# Editing a minibinder against a CheY-like receiver domain

The binder covers a mostly helical patch on a CheY-like response regulator receiver domain protein from Methanospirillum. Two stretches of the target, far apart in sequence, form this surface, which mixes aromatic and aliphatic side chains with charged and polar ones. A 64-residue minibinder lays two helices across it.

Target sequence: MIHSIQPDYHYFPGFIMRSSIHSPLPQSQIIQCSNYEKNQKSKYRVLLVDDDEDLLYVNQVFIERYEGFQVDTVSSVKMALEKLKQYSHNVIISDYDMPELNGIDFYKIVRSEGHITPFIIYSSKSRKEISLCHQIPDSLICLQKQTNVSQGCKELVTLIRQIIS

Starting binder: SLLEKNEKILKRLKRIYKLVKKELKQAKDEGNEEQYDEAKELLDILEEQIKIYKKKVKESKKSQ

Predicted complex (target, then binder):
């Protein structure tokens, strides 16, 4: 069975594709391919933050099946902030409901530290429900979790690919 | 230990596999081709991962 061929790269028209490929194509790009280390060399780094370990695992495995993706998974805002000190990420995906600091708290910290990395709230709560408790900018992307695991995985990777492309 | 780590991953994989198998069955019963394809894609990935970790558990037991 074939994947849907309708990529939604127009789904977020205000987003500008960022090239997150660190190395411009050097004269030695053929050497990179022949060393085959490129098959494990991520072009796009995703930070996935959620206290549900099954959700972290299944989405990591699913997203990493796409060429050029590497997913860092963490189970708390504290651990997420440590990862952001270690690596530059192309997108941050965070649950809303987490102990101690929620996803909106995390978003505010990330922006206050000057990171402009695309940020997605990925929650069982809708944007409307979150807005009851917080003022959130229109530019903050909210994706509601599906109860169907496979549908959720597909929706998430589709959105990530639209944002990064 | 490596054995304990691999066994935990395998158990998680099998649990997720069961959930997605139910999703496949439900999509089939409802005639929902798109959801069926989505579930099938994930099941194929999980089957590969389960095969890998069954092998890793076996190898971890041998080196004890």
């Amino acid at each position: 069975m074939i994947h849907s061929i309708q990529p939604d790269y127009h789904y977020f028209p205000g987003f500008i594709m960022r090239s997150s490929i660190h190395s411009p194509l050097p004269q030695s790009q053929i050497i990179q391919c022949s060393n085959y280390e490129k098959n494990q060399k991520s072009k796009y780094r995703v930070l996935l933050v959620d206290d549900d370990e099954d959700l972290l695992y299944v989405n990591q495995v699913f997203i990493e099946r796409y060429e050029g993706f590497q997913v860092d998974t963490v189970s708390s805002v504290k651990m997420a902030l440590e990862k952001l000190k270690q690596y530059s990420h192309n997108v941050i995906i965070s649950d809303y409901d987490m102990p101690e600091l929620n996803g909106i708290d995390f978003y505010k910290i990330v922006r206050s530290e000057g990171h402009i990395t695309p940020f997605i709230i990925y929650s069982s709560k809708s944007r409307k429900e979150i807005s009851l408790c917080h003022q959130i900018p229109d530019s903050l992307i909210c994706l509601q979790k599906q109860t169907n695991v496979s549908q959720g995985c597909k929706e998430l990777v589709t959105l990530i690919r639209q944002i990064i492309s | 230990s490596l054995l304990e780590k691999n066994e935990k991953i395998l158990k998680r994989l099998k649990r997720i596999y069961k959930l997605v198998k139910k999703e496949l069955k439900q999509a089939k019963d409802e005639g929902n081709e798109e959801q069926y394809d989505e579930a099938k894609e994930l099941l194929d990935i999980l089957e590969e991962q389960i095969k890998i970790y069954k092998k890793k558990v076996k190898e971890s037991k041998k080196s004890q």

All structures and effects on binding described here are computed, not measured. Each mutant is made from the best design so far, called the reference, and is compared with it. Edits are always to the binder.

## L42I/E48D

Should L42I/E48D be avoided?

Yes, predicted binding drops sharply. Both positions lie on the binder's second helix. Leu42 rests against the target's Val58, Phe62, Val149 and Ser150, whereas isoleucine keeps Phe62 and Ser150 and trades the two valines for Cys153. Glu48 forms a salt bridge with the target's Arg65, which the shorter aspartate only grazes. The binder's Leu19 picks up a contact with the target's Val149. With packing and charge pairing changing together, the loss cannot be assigned to either edit.

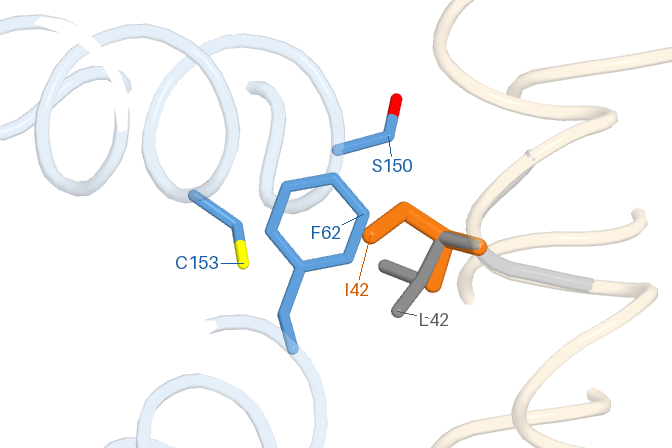
L42I beside the target's Phe62, Ser150 and Cys153, with the old binder laid onto the new pose, the old side chain in gray, the new one in orange and target residues in blue. In every panel, a dashed line is a polar contact in that particular model; the text follows the consensus of the predictions, so the two can differ.

## E38N/E48I

Does the E38N/E48I mutant gain or lose affinity compared with the reference?

It loses predicted affinity. Glu38, on the second helix, lies against the target's Lys154. Asparagine keeps that contact, adds Ser150 and hydrogen-bonds to Gln151, and the binder's Leu19 again meets the target's Val149. Ile48, however, cannot pair with the target's Arg65 and makes no lasting contact. Leaving that arginine without an acidic partner is a plausible cost, though neither edit is tested alone.

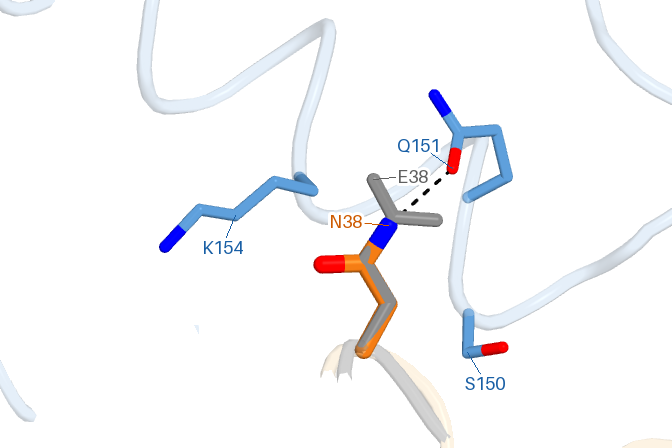
E38N with the target's Ser150, Gln151 and Lys154, the old binder laid onto the new pose.

## E38N/E41T

Does E38N/E41T sacrifice binding strength?

Yes, the mutant is predicted to bind more weakly. Asn38 makes the same contacts as in the previous mutant. One turn along the helix, Glu41 normally lies against the target's Phe62 and forms a salt bridge with Lys154. Threonine, short and uncharged, does neither and touches Arg65 instead. The binder's Val20 and Gln49 also lose their contacts with the target's Val149 and Val61. Glutamate's combination of reach and charge may be what is missed at position 41.

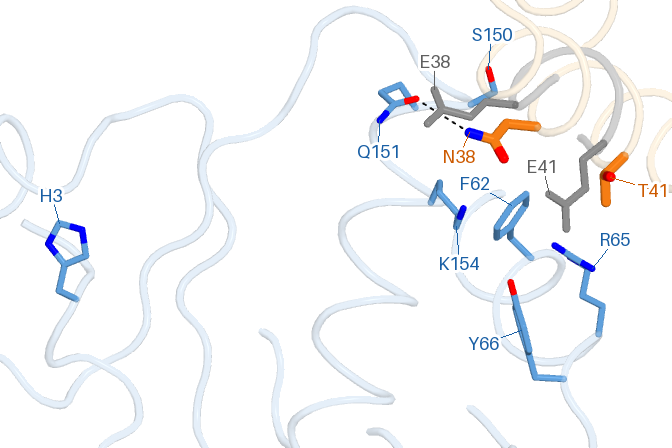
E38N/E41T with target residues including Phe62, Arg65, Gln151 and Lys154.

## E38S/E41N

Is it true that E38S/E41N would favor binding relative to the reference?

No, it is predicted to disfavor binding strongly. Ser38 contacts the target's Ser150 in place of Lys154, while Asn41 loses the salt bridge and only brushes Phe62. Neither position now holds the target's Lys154, which may explain the large drop, despite a new contact between the binder's Gln35 and the target's Gln151.

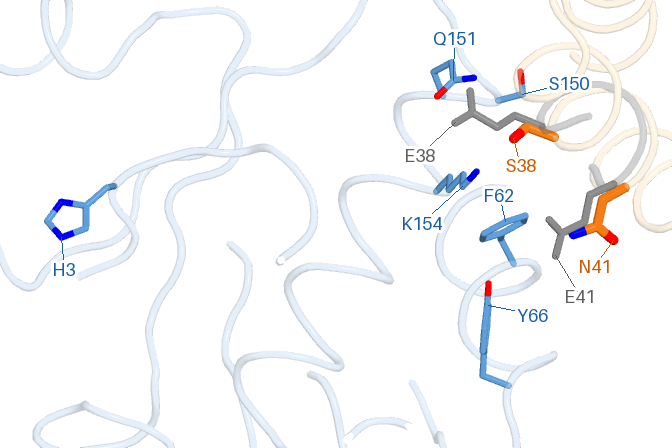
E38S/E41N with target residues including Phe62, Ser150 and Lys154.

## D44E/I45V

Does D44E/I45V make the association with the target less stable?

No, the modelled association becomes more stable. Position 44, on the second helix, has no consistent target contact as either aspartate or glutamate. Ile45 sits against the target's Val61, Phe62 and Arg65, and the smaller valine keeps Val61 and Arg65. These contacts do not explain the gain. Glutamate generally suits a helix better than aspartate, and valine might fit more easily, but both ideas are conjecture. This mutant becomes the reference.

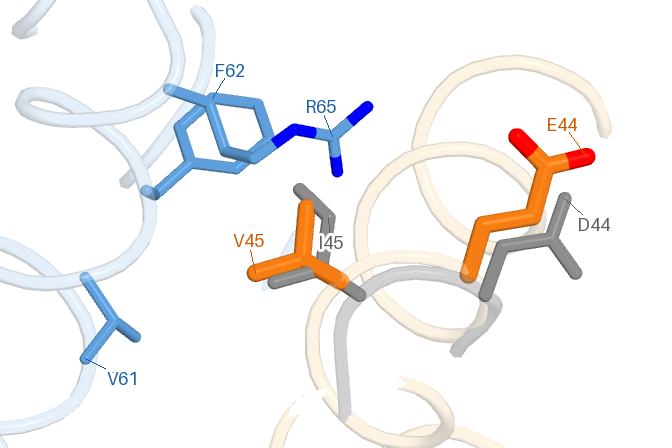
D44E/I45V with the target's Val61, Phe62 and Arg65.

## Q35R

Does the Q35R mutant bind the target more tightly than the reference does?

Yes, it is predicted to bind more tightly. Gln35, early in the second helix, only skims the target's Asn148 and Gln151. Arginine settles against Gln151 without forming a salt bridge, so its longer side chain may simply make better contact at this edge of the site. The gain belongs to this single edit, which is carried forward.

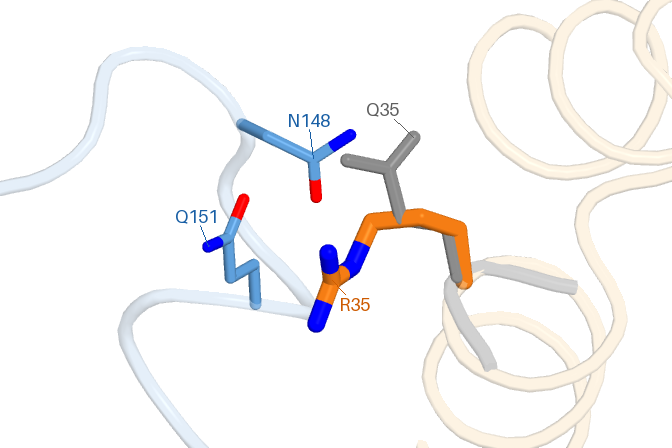
Q35R with the target's Asn148 and Gln151.

## L13A/L19I

Is L13A/L19I a pair to avoid?

No, it boosts predicted binding. Both edits are on the first helix. Position 13 touches the target's Tyr57 as either leucine or alanine. Position 19 goes from no stable contact to a glancing one with the target's Val149, and the binder's Ile16 now reaches Tyr57 too. A smaller residue at 13 may let the helix nestle around the tyrosine ring, although the two edits are not separated. Both join the reference.

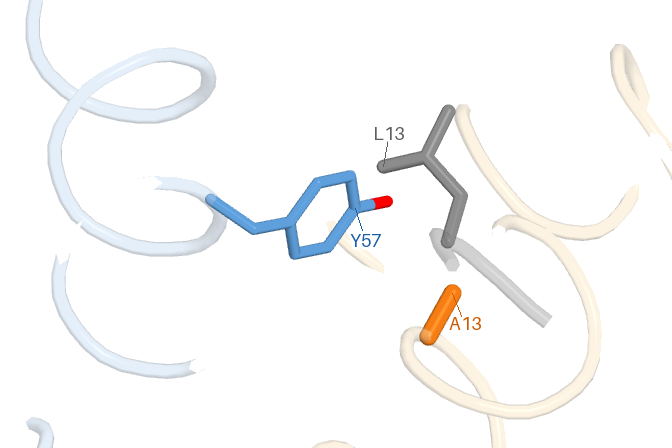
L13A with the target's Tyr57.

## V20I

Does V20I gain or lose affinity for the target?

Neither; computed affinity is about the same. Valine and isoleucine at this first-helix position both lean on the target's Val149, as suits a hydrophobic partner. The binder's Leu42 loses its own contact with Val149, so the added bulk may only redistribute the packing. The reference keeps Val20.

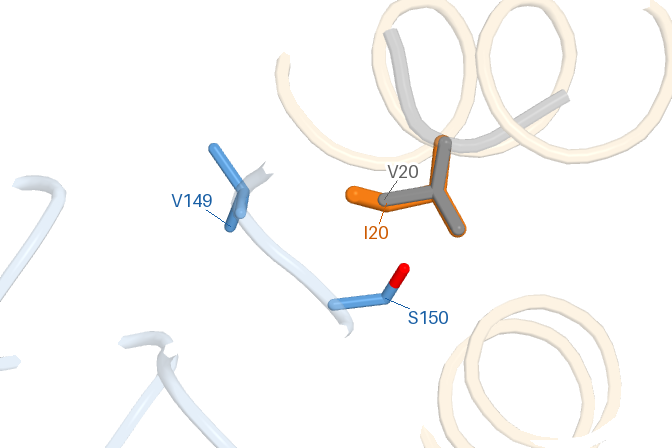
V20I with the target's Val149 and Ser150.

## R12M/Q49A

Does R12M/Q49A come at the expense of binding strength?

Yes, predicted strength falls steeply, and the mutant cannot be placed on the target with confidence. In the reference, Arg12 on the first helix forms salt bridges with the target's Glu53 and Asp54 and lies along Tyr57. Gln49, on the second, hydrogen-bonds to Tyr57 and touches Val61. Methionine has no charge and alanine no polar side chain, so the pair probably removes polar anchors from both helices. The mutant's own contacts remain unknown.

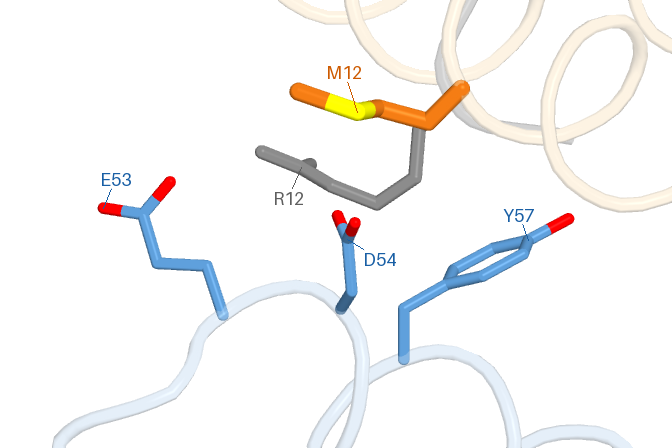
R12M with the target's Glu53, Asp54 and Tyr57, the mutant laid onto the earlier design's pose.

## L42F/E48S

Would L42F/E48S favor binding to the target?

No, binding is expected to be much weaker. Phe42 meets the target's Phe62, Ser150 and Cys153, giving up leucine's contacts with Val58 and Val149. Ser48 loses the salt bridge to the target's Arg65, which pairs with the binder's Glu41 instead. Glu41 loses its hydrogen bond to the target's Tyr66, and the binder's Glu38 and Val45 come away from the target's Ser150 and Val61. Such widespread change suggests that the ring crowds the second helix, though E48S may contribute.

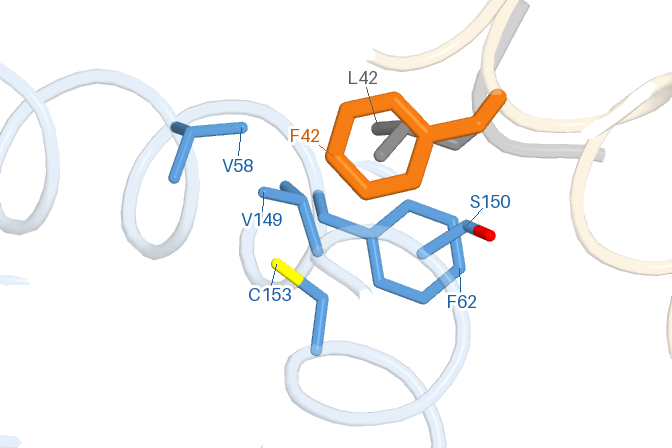
L42F among the target's Val58, Phe62, Val149, Ser150 and Cys153.

## E38D/E48D

Does E38D/E48D destabilize the complex?

No, predicted stability is about the same. Both acids become shorter but keep their roles. Asp38 still touches the target's Ser150 and Lys154, and Asp48 here holds the salt bridge with Arg65. The binder's Arg35 loses contact with the target's Gln151, at no evident net cost. Neither edit is kept.

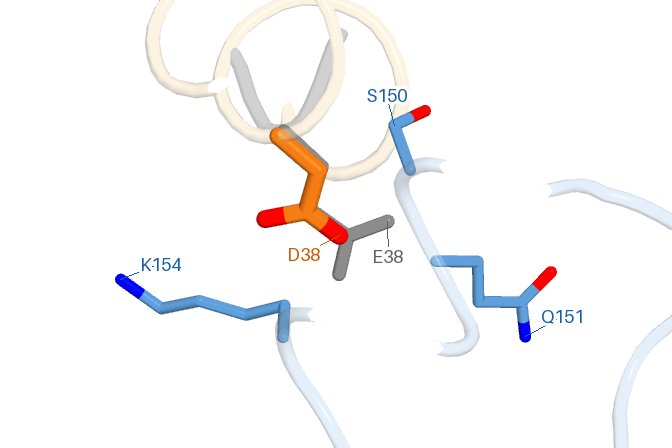
E38D with the target's Ser150, Gln151 and Lys154.

## E38R

Does the E38R mutant hold the target more tightly than the reference?

No, it is predicted to hold just as tightly. Arg38 gives up the target's Ser150, stays against Lys154 and hydrogen-bonds to Gln151. Glu38 touches that lysine without a salt bridge, which may be why reversing the charge matters so little. The reference is unchanged.

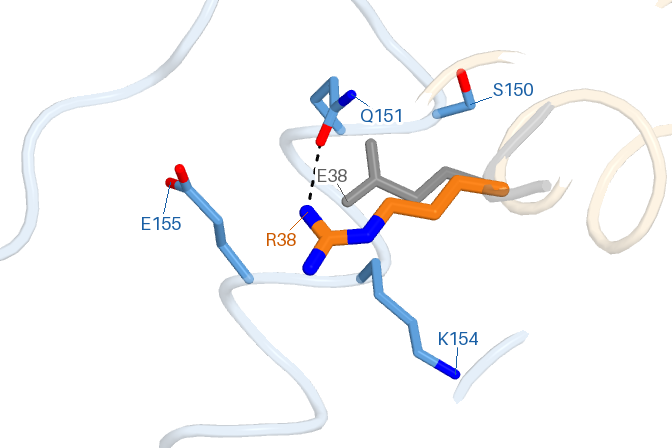
E38R with the target's Ser150, Gln151, Lys154 and Glu155.

## E48M/Q49W

Should E48M/Q49W be avoided?

Yes, computed binding drops. Met48 loses the salt bridge with the target's Arg65 and finds no regular partner. Trp49 keeps the contact with the target's Val61 but lacks glutamine's hydrogen bond to Tyr57, and the binder's Ile9 also leaves that tyrosine. The greasier side chains seem not to repay the lost polar interactions, although their separate costs are unknown. The pair is set aside.

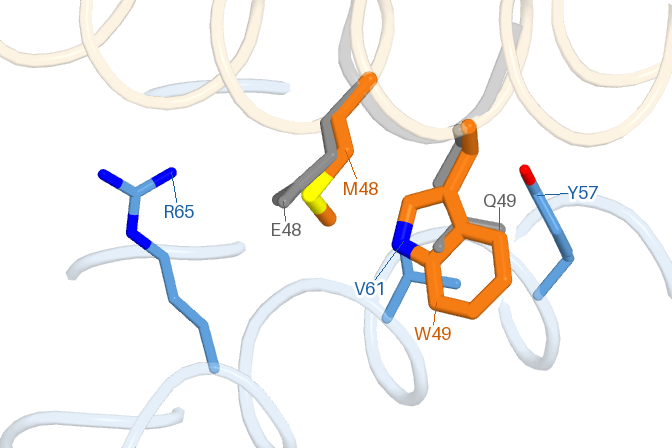
E48M/Q49W with the target's Tyr57, Val61 and Arg65.

## K11R/E38Q

Does K11R/E38Q raise or lower affinity relative to the reference?

Neither; predicted affinity is essentially conserved. Position 11, on the first helix, has no sustained target contact as lysine or arginine. Gln38, close to glutamate in shape, keeps the target's Ser150 and Lys154. Elsewhere, the binder's Lys8 gains a salt bridge with the target's Glu53, while the binder's Val45 loses a contact it has with the target's Phe62 in this reference. The edits are not retained.

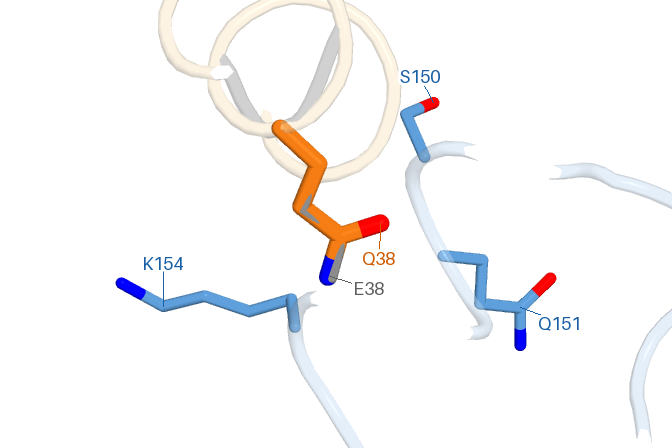
E38Q with the target's Ser150, Gln151 and Lys154.

## E38Q/L42V

Does E38Q/L42V sacrifice binding strength?

No, modelled strength is preserved. Gln38 again keeps glutamate's contacts. Val42 touches the target's Phe62, Ser150 and Cys153 but not Val58 or Val149, the same pattern seen with isoleucine and phenylalanine. Losing those two valine contacts therefore cannot by itself explain the earlier drops. Side-chain shape, the accompanying edits at 48 or differences in the reference may matter. Leu42 and Glu38 stay.

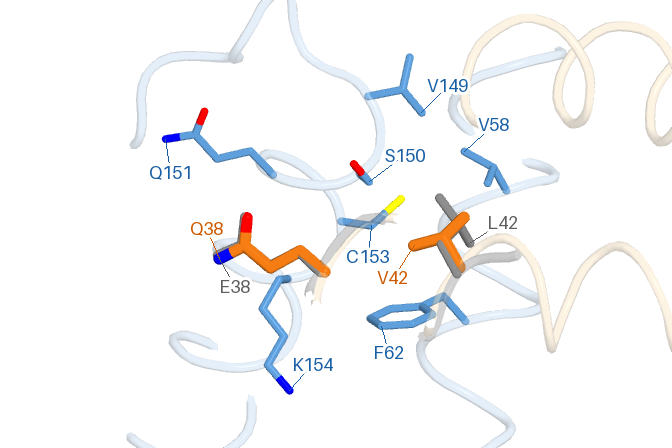
E38Q/L42V with target residues including Phe62, Ser150, Cys153 and Lys154.

## R12E/L42Y

Is it true that R12E/L42Y would favor binding?

No, it is predicted to disfavor binding heavily, and no reliable bound arrangement emerges. Glu12 would put a negative charge where arginine pairs with the target's Glu53 and Asp54. Tyr42 would put a large ring where leucine fits among the target's Val58, Phe62, Val149 and Ser150. Repulsion and crowding are both reasonable inferences, but their shares cannot be told apart.

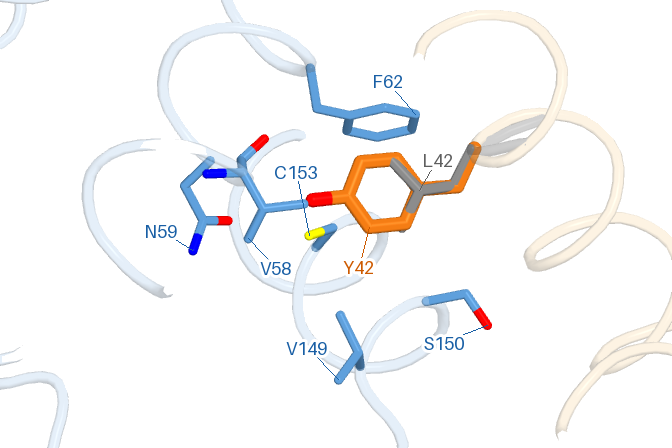
L42Y with target residues including Val58, Phe62, Val149 and Cys153, the mutant laid onto the earlier design's pose.

## A39G/E48D

Does A39G/E48D make the association less stable?

No, computed stability hardly changes. Position 39, on the second helix, only grazes the target's Ser150 as either alanine or glycine. Asp48 this time makes no persistent contact, but the binder's Glu44, a turn away, takes over the salt bridge with the target's Arg65. This suggests that a neighboring acid can stand in for position 48. The reference stands.

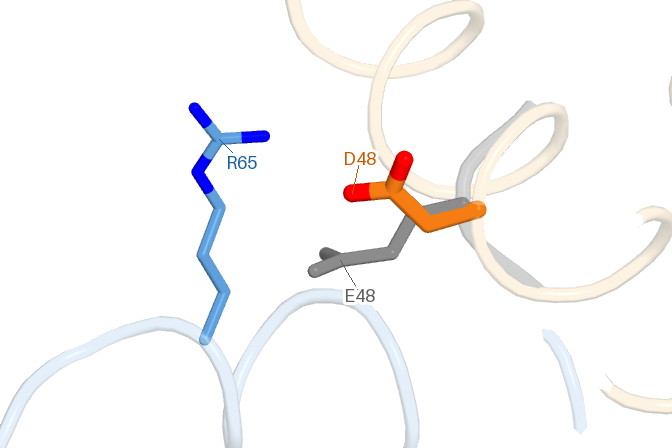
E48D with the target's Arg65.

## What the target wants from a binder

The best design carries L13A/L19I/Q35R/D44E/I45V and is predicted to bind far better than the starting one, with a confidently modelled interface.

Final binder: SLLEKNEKILKRAKRIYKIVKKELKQAKDEGNEERYDEAKELLEVLEEQIKIYKKKVKESKKSQ

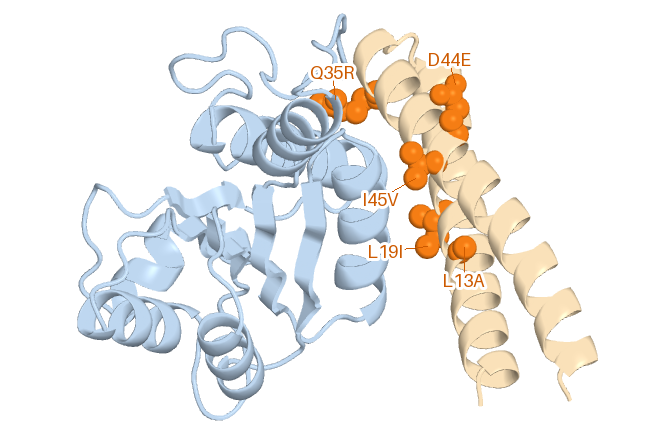
The final complex, with the target in pale blue, the binder in pale orange and the side chains that differ from the start as orange spheres.

On the binder's first helix, the predictions favor positive charge facing the target's Glu53 and Asp54, supplied by Arg12 with help from Arg15 at Asp54. The binder's Ile9, Ala13 and Ile16 gather around the target's Tyr57, and a small residue suffices at 13. Valine or isoleucine at 20 covers the target's Val149, beside the binder's Glu23, which hydrogen-bonds to the backbone there and to Ser150. Positions 9, 15, 16 and 23 are never edited, so their roles rest on modelled contacts alone.

On the second helix, the predictions favor modest aliphatic side chains against the target's hydrophobic patch around Phe62, with leucine or valine at 42 and valine at 45. Polar partners surround them: Glu41 for the target's Lys154 and Tyr66, an acid at 48 or 44 for Arg65, Gln49 for Tyr57 and Arg35 for Gln151. Position 38 is permissive, accepting glutamate, aspartate, glutamine or arginine.

The predictions argue against replacing Arg12 or Gln49, putting a short neutral residue at 41, an aromatic ring at 42 or an uncharged residue at 48, and they leave isoleucine at 42 in doubt. Each of these warnings comes from paired edits, so it is firmer for the combinations tried than for any one position.